# Tuning a minibinder against a bacterial short-chain dehydrogenase/reductase

The target is a bacterial oxidoreductase of the short-chain dehydrogenase/reductase family.

Target sequence: MTGMFDLTGRVALVTGGNGGIGLGMARGLAACGARIAVVGRNAGKNAAAVAALGGDAFAIAADLTPAEAPAAALAQVLERTGGQLDILVNNAGTNIRRLPQDVTDAEWATVMDTNLTSVMRLTRAAYPALKASGRGRVICIGSMMSIFGLPLSPAYGASKGAIVQYVRNLAVAWGPDGITANAILPGWIDTDLTAGAKRDMPALNDNVLARTPQKRWGLPTDFAGIAAFLASDAATFITGTAIPVDGGMSVHG

Starting binder sequence: SEYEEAEKIFREFEKAYKAAPKKDKKKVLKDFKKAANGFGDNPDVLFYAFDAIENALEKDPDYQ

Predicted complex (target, then binder):
Amino acid sequence: MTGMFDLTGRVALVTGGNGGIGLGMARGLAACGARIAVVGRNAGKNAAAVAALGGDAFAIAADLTPAEAPAAALAQVLERTGGQLDILVNNAGTNIRRLPQDVTDAEWATVMDTNLTSVMRLTRAAYPALKASGRGRVICIGSMMSIFGLPLSPAYGASKGAIVQYVRNLAVAWGPDGITANAILPGWIDTDLTAGAKRDMPALNDNVLARTPQKRWGLPTDFAGIAAFLASDAATFITGTAIPVDGGMSVHG
Amino acid sequence: SEYEEAEKIFREFEKAYKAAPKKDKKKVLKDFKKAANGFGDNPDVLFYAFDAIENALEKDPDYQ
Repeated sequence: MTGMFDLTGRVALVTGGNGGIGLGMARGLAACGARIAVVGRNAGKNAAAVAALGGDAFAIAADLTPAEAPAAALAQVLERTGGQLDILVNNAGTNIRRLPQDVTDAEWATVMDTNLTSVMRLTRAAYPALKASGRGRVICIGSMMSIFGLPLSPAYGASKGAIVQYVRNLAVAWGPDGITANAILPGWIDTDLTAGAKRDMPALNDNVLARTPQKRWGLPTDFAGIAAFLASDAATFITGTAIPVDGGMSVHG
Repeated sequence: SEYEEAEKIFREFEKAYKAAPKKDKKKVLKDFKKAANGFGDNPDVLFYAFDAIENALEKDPDYQ
């Protein structure tokens, strides 16, 4: 079984991999032997993540929203890896909280560009390397709002619903190339970034515990195993799916 | 509606946090949490308040 999860000799690119769920997934991939390329905007957070990942991990500082930035960031990764990329994790995202009648075109575009268009551009640019791998893997981070509607998420919900459909399209088109494409849908996740908010809003904590059958917040470490699994030979026949990692929240009526 | 009132508070927080100097950001967060808690037990407002904080902190170059 260890051979099925072994990622030794593979290269993974993780967007938003310098913190939170992204770093949790990057750590899981690294623990199985993958070389990690982190892409994130904050150079200080990137350096800290690279130090924590160890080995020959490296980072590219980039904002992926300009139209040419995804391909340029990928080119820098490929230069460092000799053209190799086996695993692409699309984790970076943003939200702008507006009622449907109040969202502006600019706010809509910001969310759609970050969460969907930039992901498409990066994934499209990565296809030649993923195909050449013979075992390419695409993992996209969706949301509970990929499957639920909430009142202040018109652009965010649309973008994360579209990510799930995009993953299905990749699975069908790229299946003949041995590439799998899957989405992970996080529940309520406690990170170092948000620990203060969790503490200072006790009614939120009570609601999360009430809605989550496992009676706890998720942690970034809850994503390490699923990232490694989906990237590995153990998951070769799993493609085109959206997998909740939510402690059972999404199946609680 | 309560969602319209919440949206105002989210807009104000987003603007204030972005504009605040480093020394004032802790107070901006404190004031926002207090305003959000003022909506009682509304799960949607509390969810979005948490999301707004996470988004702001993630974008902040000065926050660890």

Every structure and change in binding described here is a computational prediction, not an experimental observation.

## Mutant 1: Val47 and Met51

With valine in place of the binder's Phe47 and methionine in place of its Asp51, predicted affinity is far lower. Originally, Phe47 rests against the target's Met145, Leu150 and Trp188, while Asp51 hydrogen-bonds to target Asn95 and forms a salt bridge with Arg97. The mutant cannot be placed reliably, plausibly because both a hydrophobic and a charged anchor are disrupted.

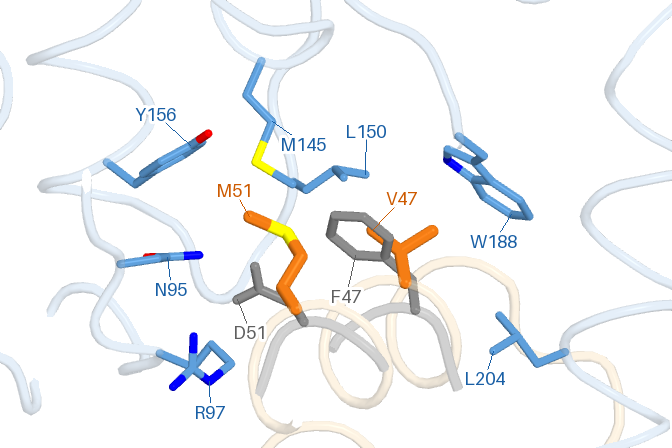
Mutations to Val47 and Met51, with old side chains gray, new ones orange and target residues, including Asn95, Arg97 and Trp188, blue. Only one of the repeated predictions is pictured each time, with dashes for its possible hydrogen bonds; the discussion ignores those that don't recur across predictions.

## Mutant 2: Asp7, Trp10 and Gln14

Aspartate in place of Glu7, tryptophan in place of Phe10 and glutamine in place of Glu14 bring a large predicted loss. The original residues hold the first helix against the target's Arg97, Arg98 and Leu99, with Glu14 pairing with both arginines. No dependable binding arrangement emerges, so losing that charge is only one possible cause.

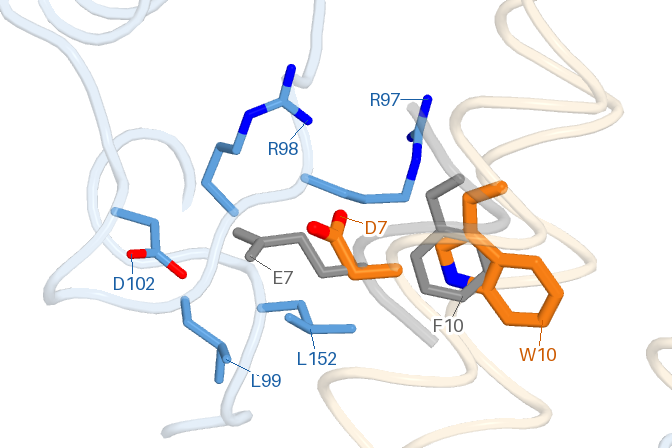
Mutations to Asp7 and Trp10, with target Arg97, Arg98 and Leu99.

## Mutant 3: Leu52, Val61 and Asp64

The design ranks worse with leucine in place of Ala52, valine in place of Pro61 and aspartate in place of Gln64. Both new tail residues merely graze target Asn42. Leucine meets target Arg97 as alanine did, but binder Glu14 loses its salt bridge to that arginine, suggesting that the added bulk disturbs it.

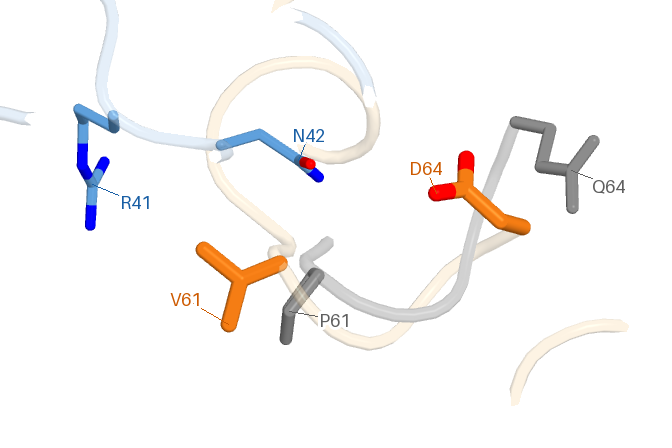
Mutations to Val61 and Asp64, with target Arg41 and Asn42.

## Mutant 4: Leu43, Tyr50 and Asn51

Leucine in place of Pro43, tyrosine in place of Phe50 and asparagine in place of Asp51 lower predicted affinity. Leu43 reaches target Trp188, and Tyr50 adds hydrogen bonds to target Thr194 and the Ile189 backbone. Neutral Asn51, however, reduces the salt bridge with target Arg97 to a hydrogen bond, which may cost more than the additions repay.

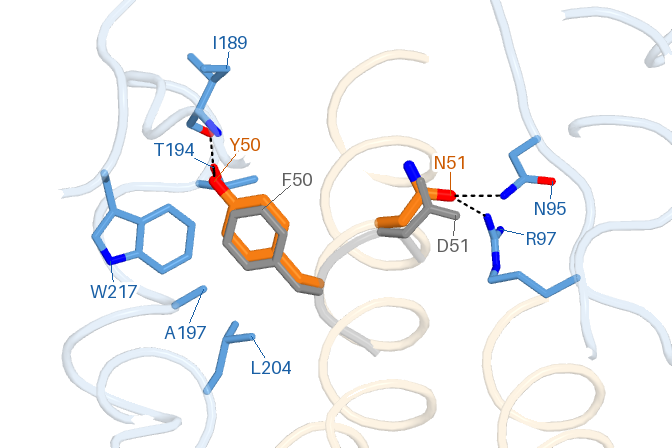
Mutations to Tyr50 and Asn51, with target Asn95, Arg97, Ile189 and Thr194.

## Mutant 5: Gln33, Tyr58 and Asp63

A predicted loss follows from glutamine in place of Lys33, tyrosine in place of Glu58 and aspartate in place of Tyr63. Position 33 gives up its salt bridge to target Asp200, position 58 its backbone hydrogen bond to target Lys45, and position 63 its contact with target Leu193. New contacts with the target's Met201, Gly20 and Gly16 apparently do not compensate.

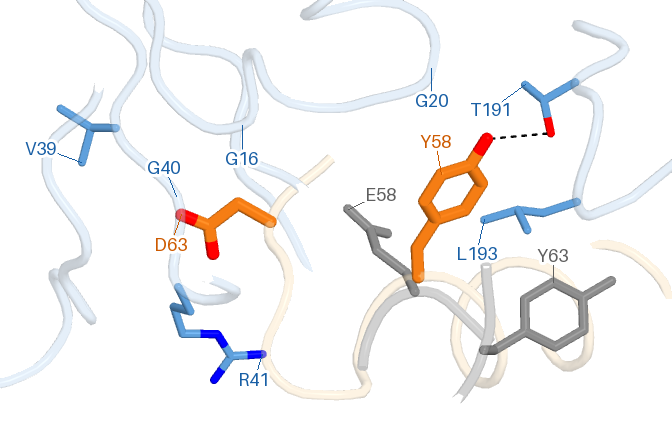
Mutations to Tyr58 and Asp63, with target Gly16, Gly20 and Leu193.

## Mutant 6: His48 and Asp59

Histidine in place of Tyr48 and aspartate in place of Lys59 give a predicted gain, so this mutant replaces the starting design as the incumbent. His48 keeps tyrosine's seat on the target's Leu150 to Ser153 loop, although only the hydrogen bond to the Leu152 backbone survives. Position 59 trades a hydrogen bond to target Thr94 for a salt bridge with target Arg41, a plausible benefit of reversing its charge.

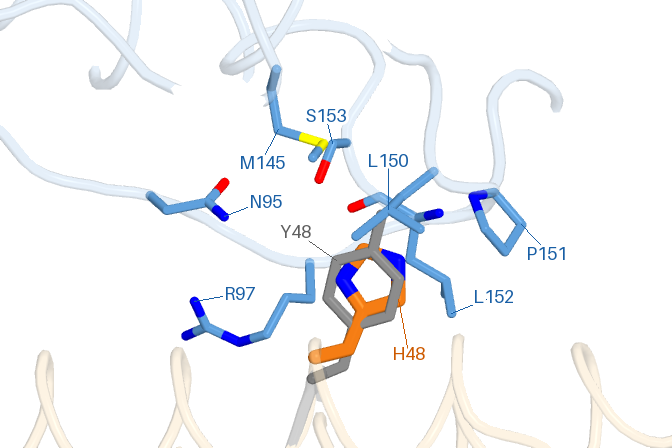
The mutation to His48, with target Leu150, Pro151, Leu152 and Ser153.

## Mutant 7: Gln7, Leu50 and Gln55

With glutamine in place of Glu7, leucine in place of Phe50 and glutamine in place of Asn55, the design ranks better, and all three are kept. Gln7 retains the hydrogen bond to the target's Leu99 backbone and turns a likely repulsion from Asp102 into another hydrogen bond. Leu50 still nestles against target Trp188, Leu204 and Trp217, while position 55 shifts a hydrogen bond from target Arg97 to Thr94. Their contributions cannot be separated.

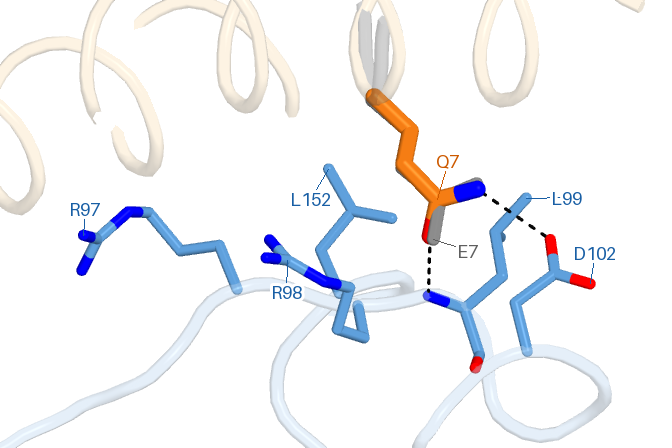
The mutation to Gln7, with target Arg98, Leu99 and Asp102.

## Mutant 8: Phe50, Met52 and Arg63

Predicted affinity is lower with phenylalanine in place of Leu50, methionine in place of Ala52 and arginine in place of Tyr63. Phe50 regains target Ala197 and Arg63 meets target Leu193. Met52 lies against target Arg97, which loses its contacts with binder Phe10 and Glu14. As with Leu52, a larger side chain may crowd that arginine.

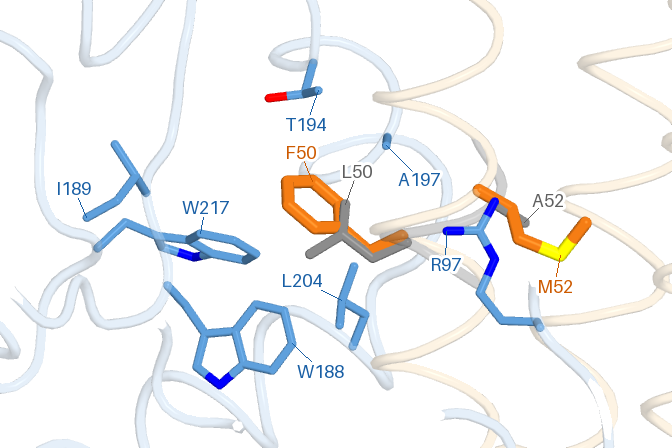
Mutations to Phe50 and Met52, with target Arg97, Trp188 and Ala197.

## Mutant 9: Leu7, His46 and Gln54

Leucine in place of Gln7, histidine in place of Leu46 and glutamine in place of Glu54 leave predicted affinity essentially unchanged, and the incumbent stays. Leu7 forfeits glutamine's hydrogen bonds but lies against target Leu99 and Leu152. His46 adds a hydrogen bond to target Asn207, and Gln54 keeps glutamate's neighbours. The gains and losses may cancel.

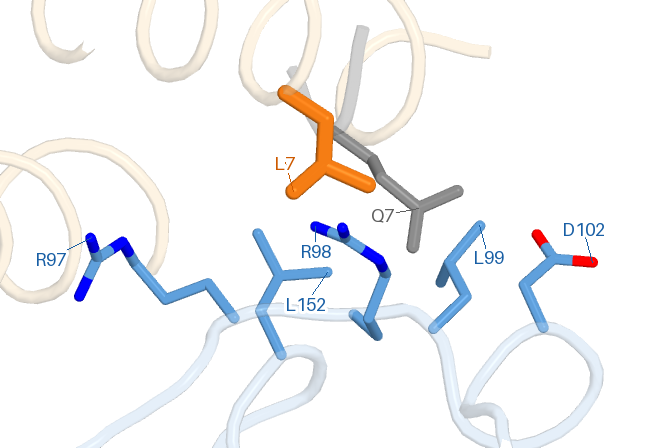
The mutation to Leu7, with target Leu99, Asp102 and Leu152.

## Mutant 10: Trp14, Tyr44 and Phe58

This mutant, with tryptophan in place of Glu14, tyrosine in place of Asp44 and phenylalanine in place of Glu58, ranks worse. Tyr44 finds no new partners, while Phe58 adds contact with target Arg41. Trp14 only skims target Arg97 and abandons the salt bridges to it and Arg98, probably a poor exchange beside such a positive patch.

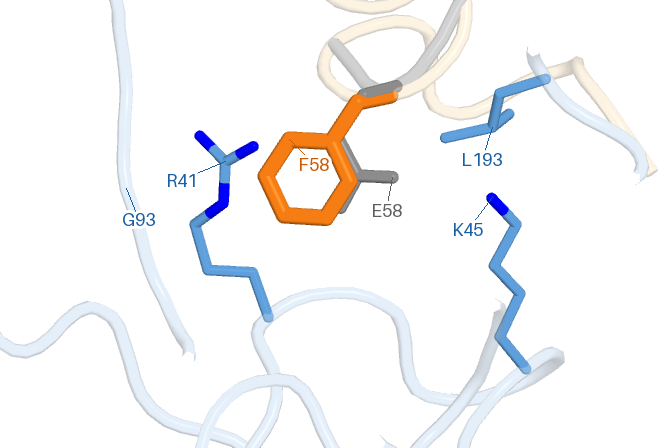
The mutation to Phe58, with target Arg41, Lys45 and Leu193.

## Mutant 11: Tyr50 and Phe53

Tyrosine in place of Leu50 and phenylalanine in place of Ile53 produce a predicted loss. Tyr50 again hydrogen-bonds to target Thr194 and the Ile189 backbone, and Phe53 leans on Thr194, whereas isoleucine hardly reached the target. These contacts do not explain the result, though two added rings might fit awkwardly.

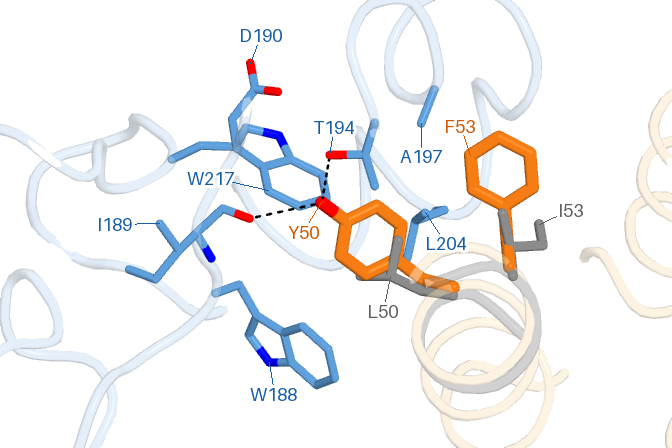
Mutations to Tyr50 and Phe53, with target Ile189, Thr194 and Trp217.

## Mutant 12: Ala14, Leu48 and Glu51

With alanine in place of Glu14, leucine in place of His48 and glutamate in place of Asp51, predicted affinity falls. Ala14 cannot pair with the target's arginines, and the Leu48 side chain cannot hydrogen-bond to the target's Leu152 backbone. Glu51 preserves aspartate's interactions, so the first two mutations are the more obvious suspects.

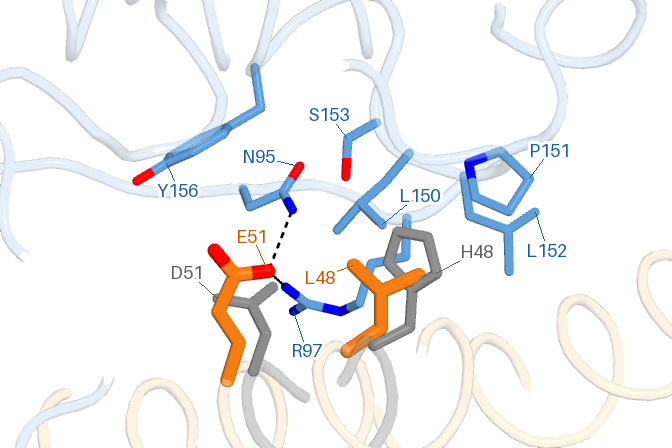
Mutations to Leu48 and Glu51, with target Asn95, Arg97 and Leu152.

## Mutant 13: Ile11, Tyr33 and Asp37

Predicted affinity is higher with isoleucine in place of Arg11, tyrosine in place of Lys33 and aspartate in place of Asn37, making this the incumbent. Ile11 still touches target Arg98 but no longer sets a positive charge beside it. Tyr33 loses the salt bridge to target Asp200 yet extends onto Gly196 and Ala197. Asp37 gains hydrogen bonds to the backbone of target Ala203 and Leu204, near the start of a helix, where free amide groups generally welcome a carboxylate. Any of the three could contribute.

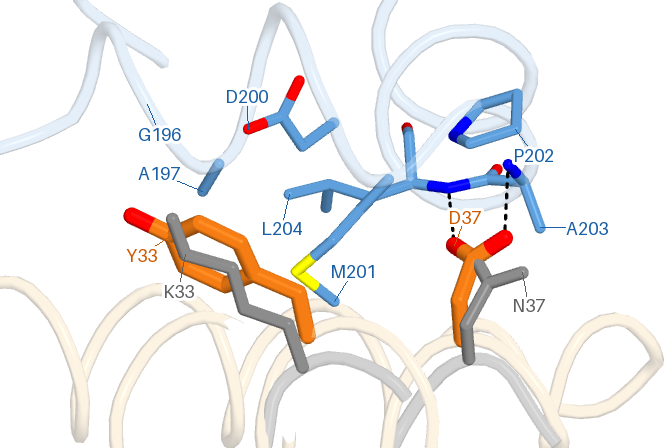
Mutations to Tyr33 and Asp37, with target Asp200, Met201, Ala203 and Leu204.

## Mutant 14: Met33, Leu48 and Glu51

Methionine in place of Tyr33, leucine in place of His48 and glutamate in place of Asp51 rank worse together. Met33 keeps most of tyrosine's contacts and Glu51 all of aspartate's, but Leu48 again lacks the bond to the target's Leu152 backbone. Binder Asp37 also releases target Leu204. Since Glu14 is intact this time, the Leu48 and Glu51 pair looks unfavorable in itself.

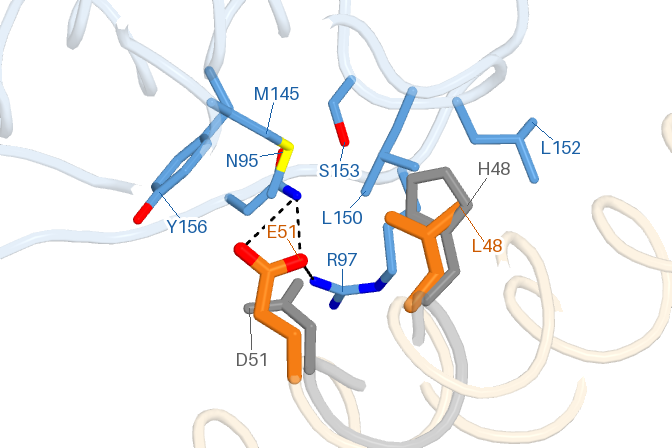
Mutations to Leu48 and Glu51, with target Asn95, Arg97, Leu150 and Leu152.

## Mutant 15: Phe3, Gly37 and Phe43

Phenylalanine in place of Tyr3, glycine in place of Asp37 and phenylalanine in place of Pro43 yield a predicted loss. Phe3 loses target Leu99, and Gly37 has no side chain to bond with the target's backbone. Phe43 reaches target Trp188, Arg211 and Met249, but may displace binder Phe47, which leaves target Leu204, Asn207 and Val208.

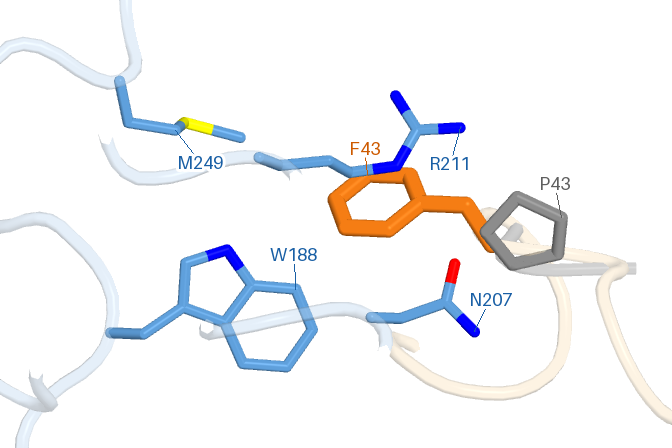
The mutation to Phe43, with target Trp188, Arg211 and Met249.

## Mutant 16: Thr47, Phe50 and Asn55

The combination of threonine in place of Phe47, phenylalanine in place of Leu50 and asparagine in place of Gln55 ranks worse. Small Thr47 still touches target Trp188 but misses the helix carrying Leu204 and Asn207. Phe50 exchanges target Trp188 for Ala197, and Asn55 lacks the bond to the target's Asn95 backbone. A less well filled hydrophobic centre is one likely cost.

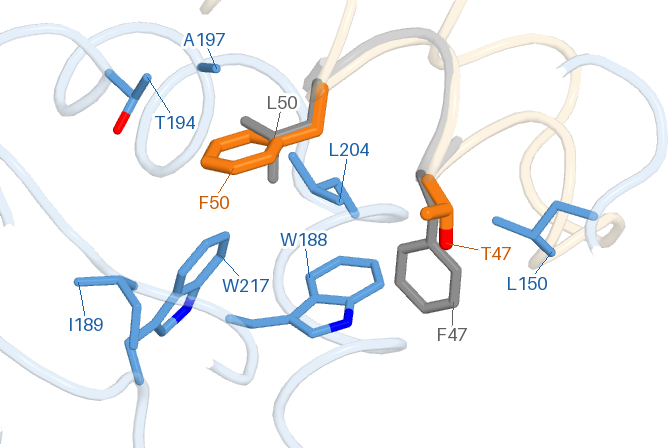
Mutations to Thr47 and Phe50, with target Trp188, Leu204 and Trp217.

## Mutant 17: Pro36, Glu37 and Met57

With proline in place of Ala36, glutamate in place of Asp37 and methionine in place of Leu57, predicted affinity is lower. Met57 stays on target Leu193 and Pro36 settles against target Met201, but Glu37 holds none of aspartate's contacts despite its identical charge. It may be too long, or proline may distort the helix that presents it.

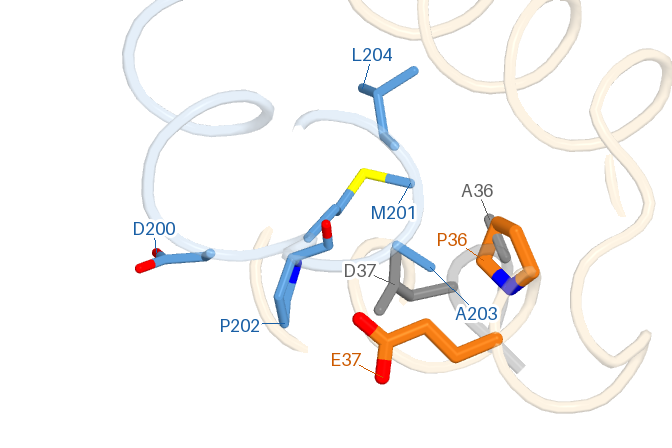
Mutations to Pro36 and Glu37, with target Met201, Ala203 and Leu204.

## Mutant 18: Met33, Ile35 and Tyr47

Methionine in place of Tyr33, isoleucine in place of Ala35 and tyrosine in place of Phe47 bring a predicted gain and are carried forward. Met33 covers the same target residues as tyrosine, and position 35 still makes no lasting contact. Tyr47 keeps target Trp188, Leu204 and Asn207 but loses Val208, while binder Asp37 picks up target Pro202. These small shifts leave the gain unexplained.

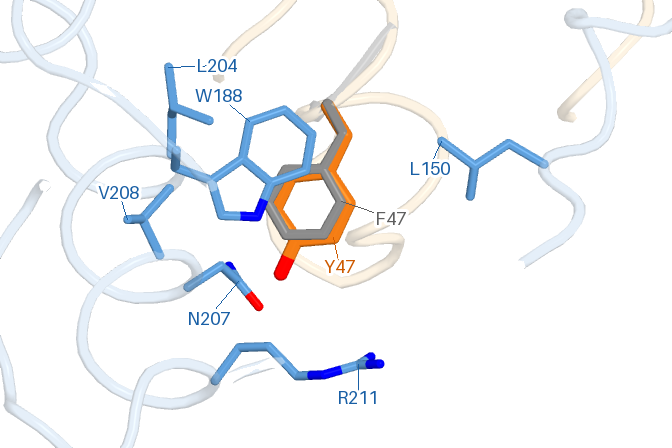
The mutation to Tyr47, with target Trp188, Leu204 and Asn207.

## What this target wants from a binder

Mutant 18 is the best design overall. It ranks far better than the start and has a confidently predicted interface, carrying Gln7, Ile11, Met33, Ile35, Asp37, Tyr47, His48, Leu50, Gln55 and Asp59.

Final binder sequence: SEYEEAQKIFIEFEKAYKAAPKKDKKKVLKDFMKIADGFGDNPDVLYHALDAIEQALEDDPDYQ

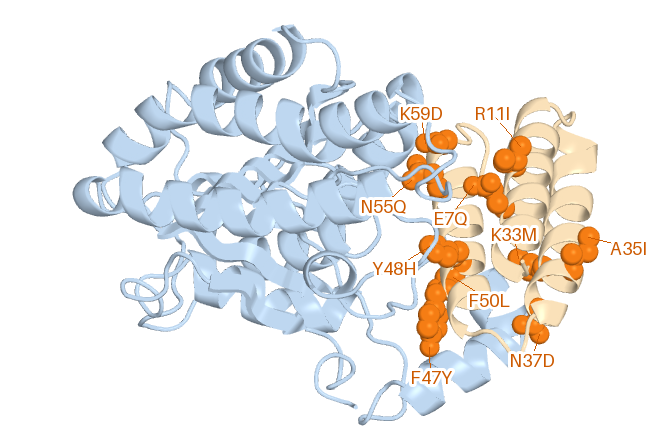
The final complex, with the target pale blue, the binder pale orange and side chains that differ from the start as orange spheres.

Because the mutations come in groups, each preference is an inference. On the binder's third helix, the predictions favor an aromatic ring at 47 and leucine at 50 against the target's Trp188 and Leu204. Around that centre they favor polar partners: histidine at 48 for the target's Leu152 backbone, aspartate at 51 for its Asn95 and Arg97, glutamine at 55 for its Thr94, and aspartate at 59 for its Arg41.

On the first helix, they favor respecting the target's charges, with an acid at 14 for Arg97 and Arg98, and neutral residues at 7 and 11 beside Asp102 and Arg98. On the second, they favor methionine or tyrosine at 33 and a short carboxylate at 37 for the target's Ala203 and Leu204 backbone.

Designs tend to rank worse when they shrink binder position 47, introduce a ring at 50, enlarge Ala52, or replace Glu14, Asp37 or Asp51. Added bulk and extra contacts elsewhere do not make up for those changes in any of these predictions.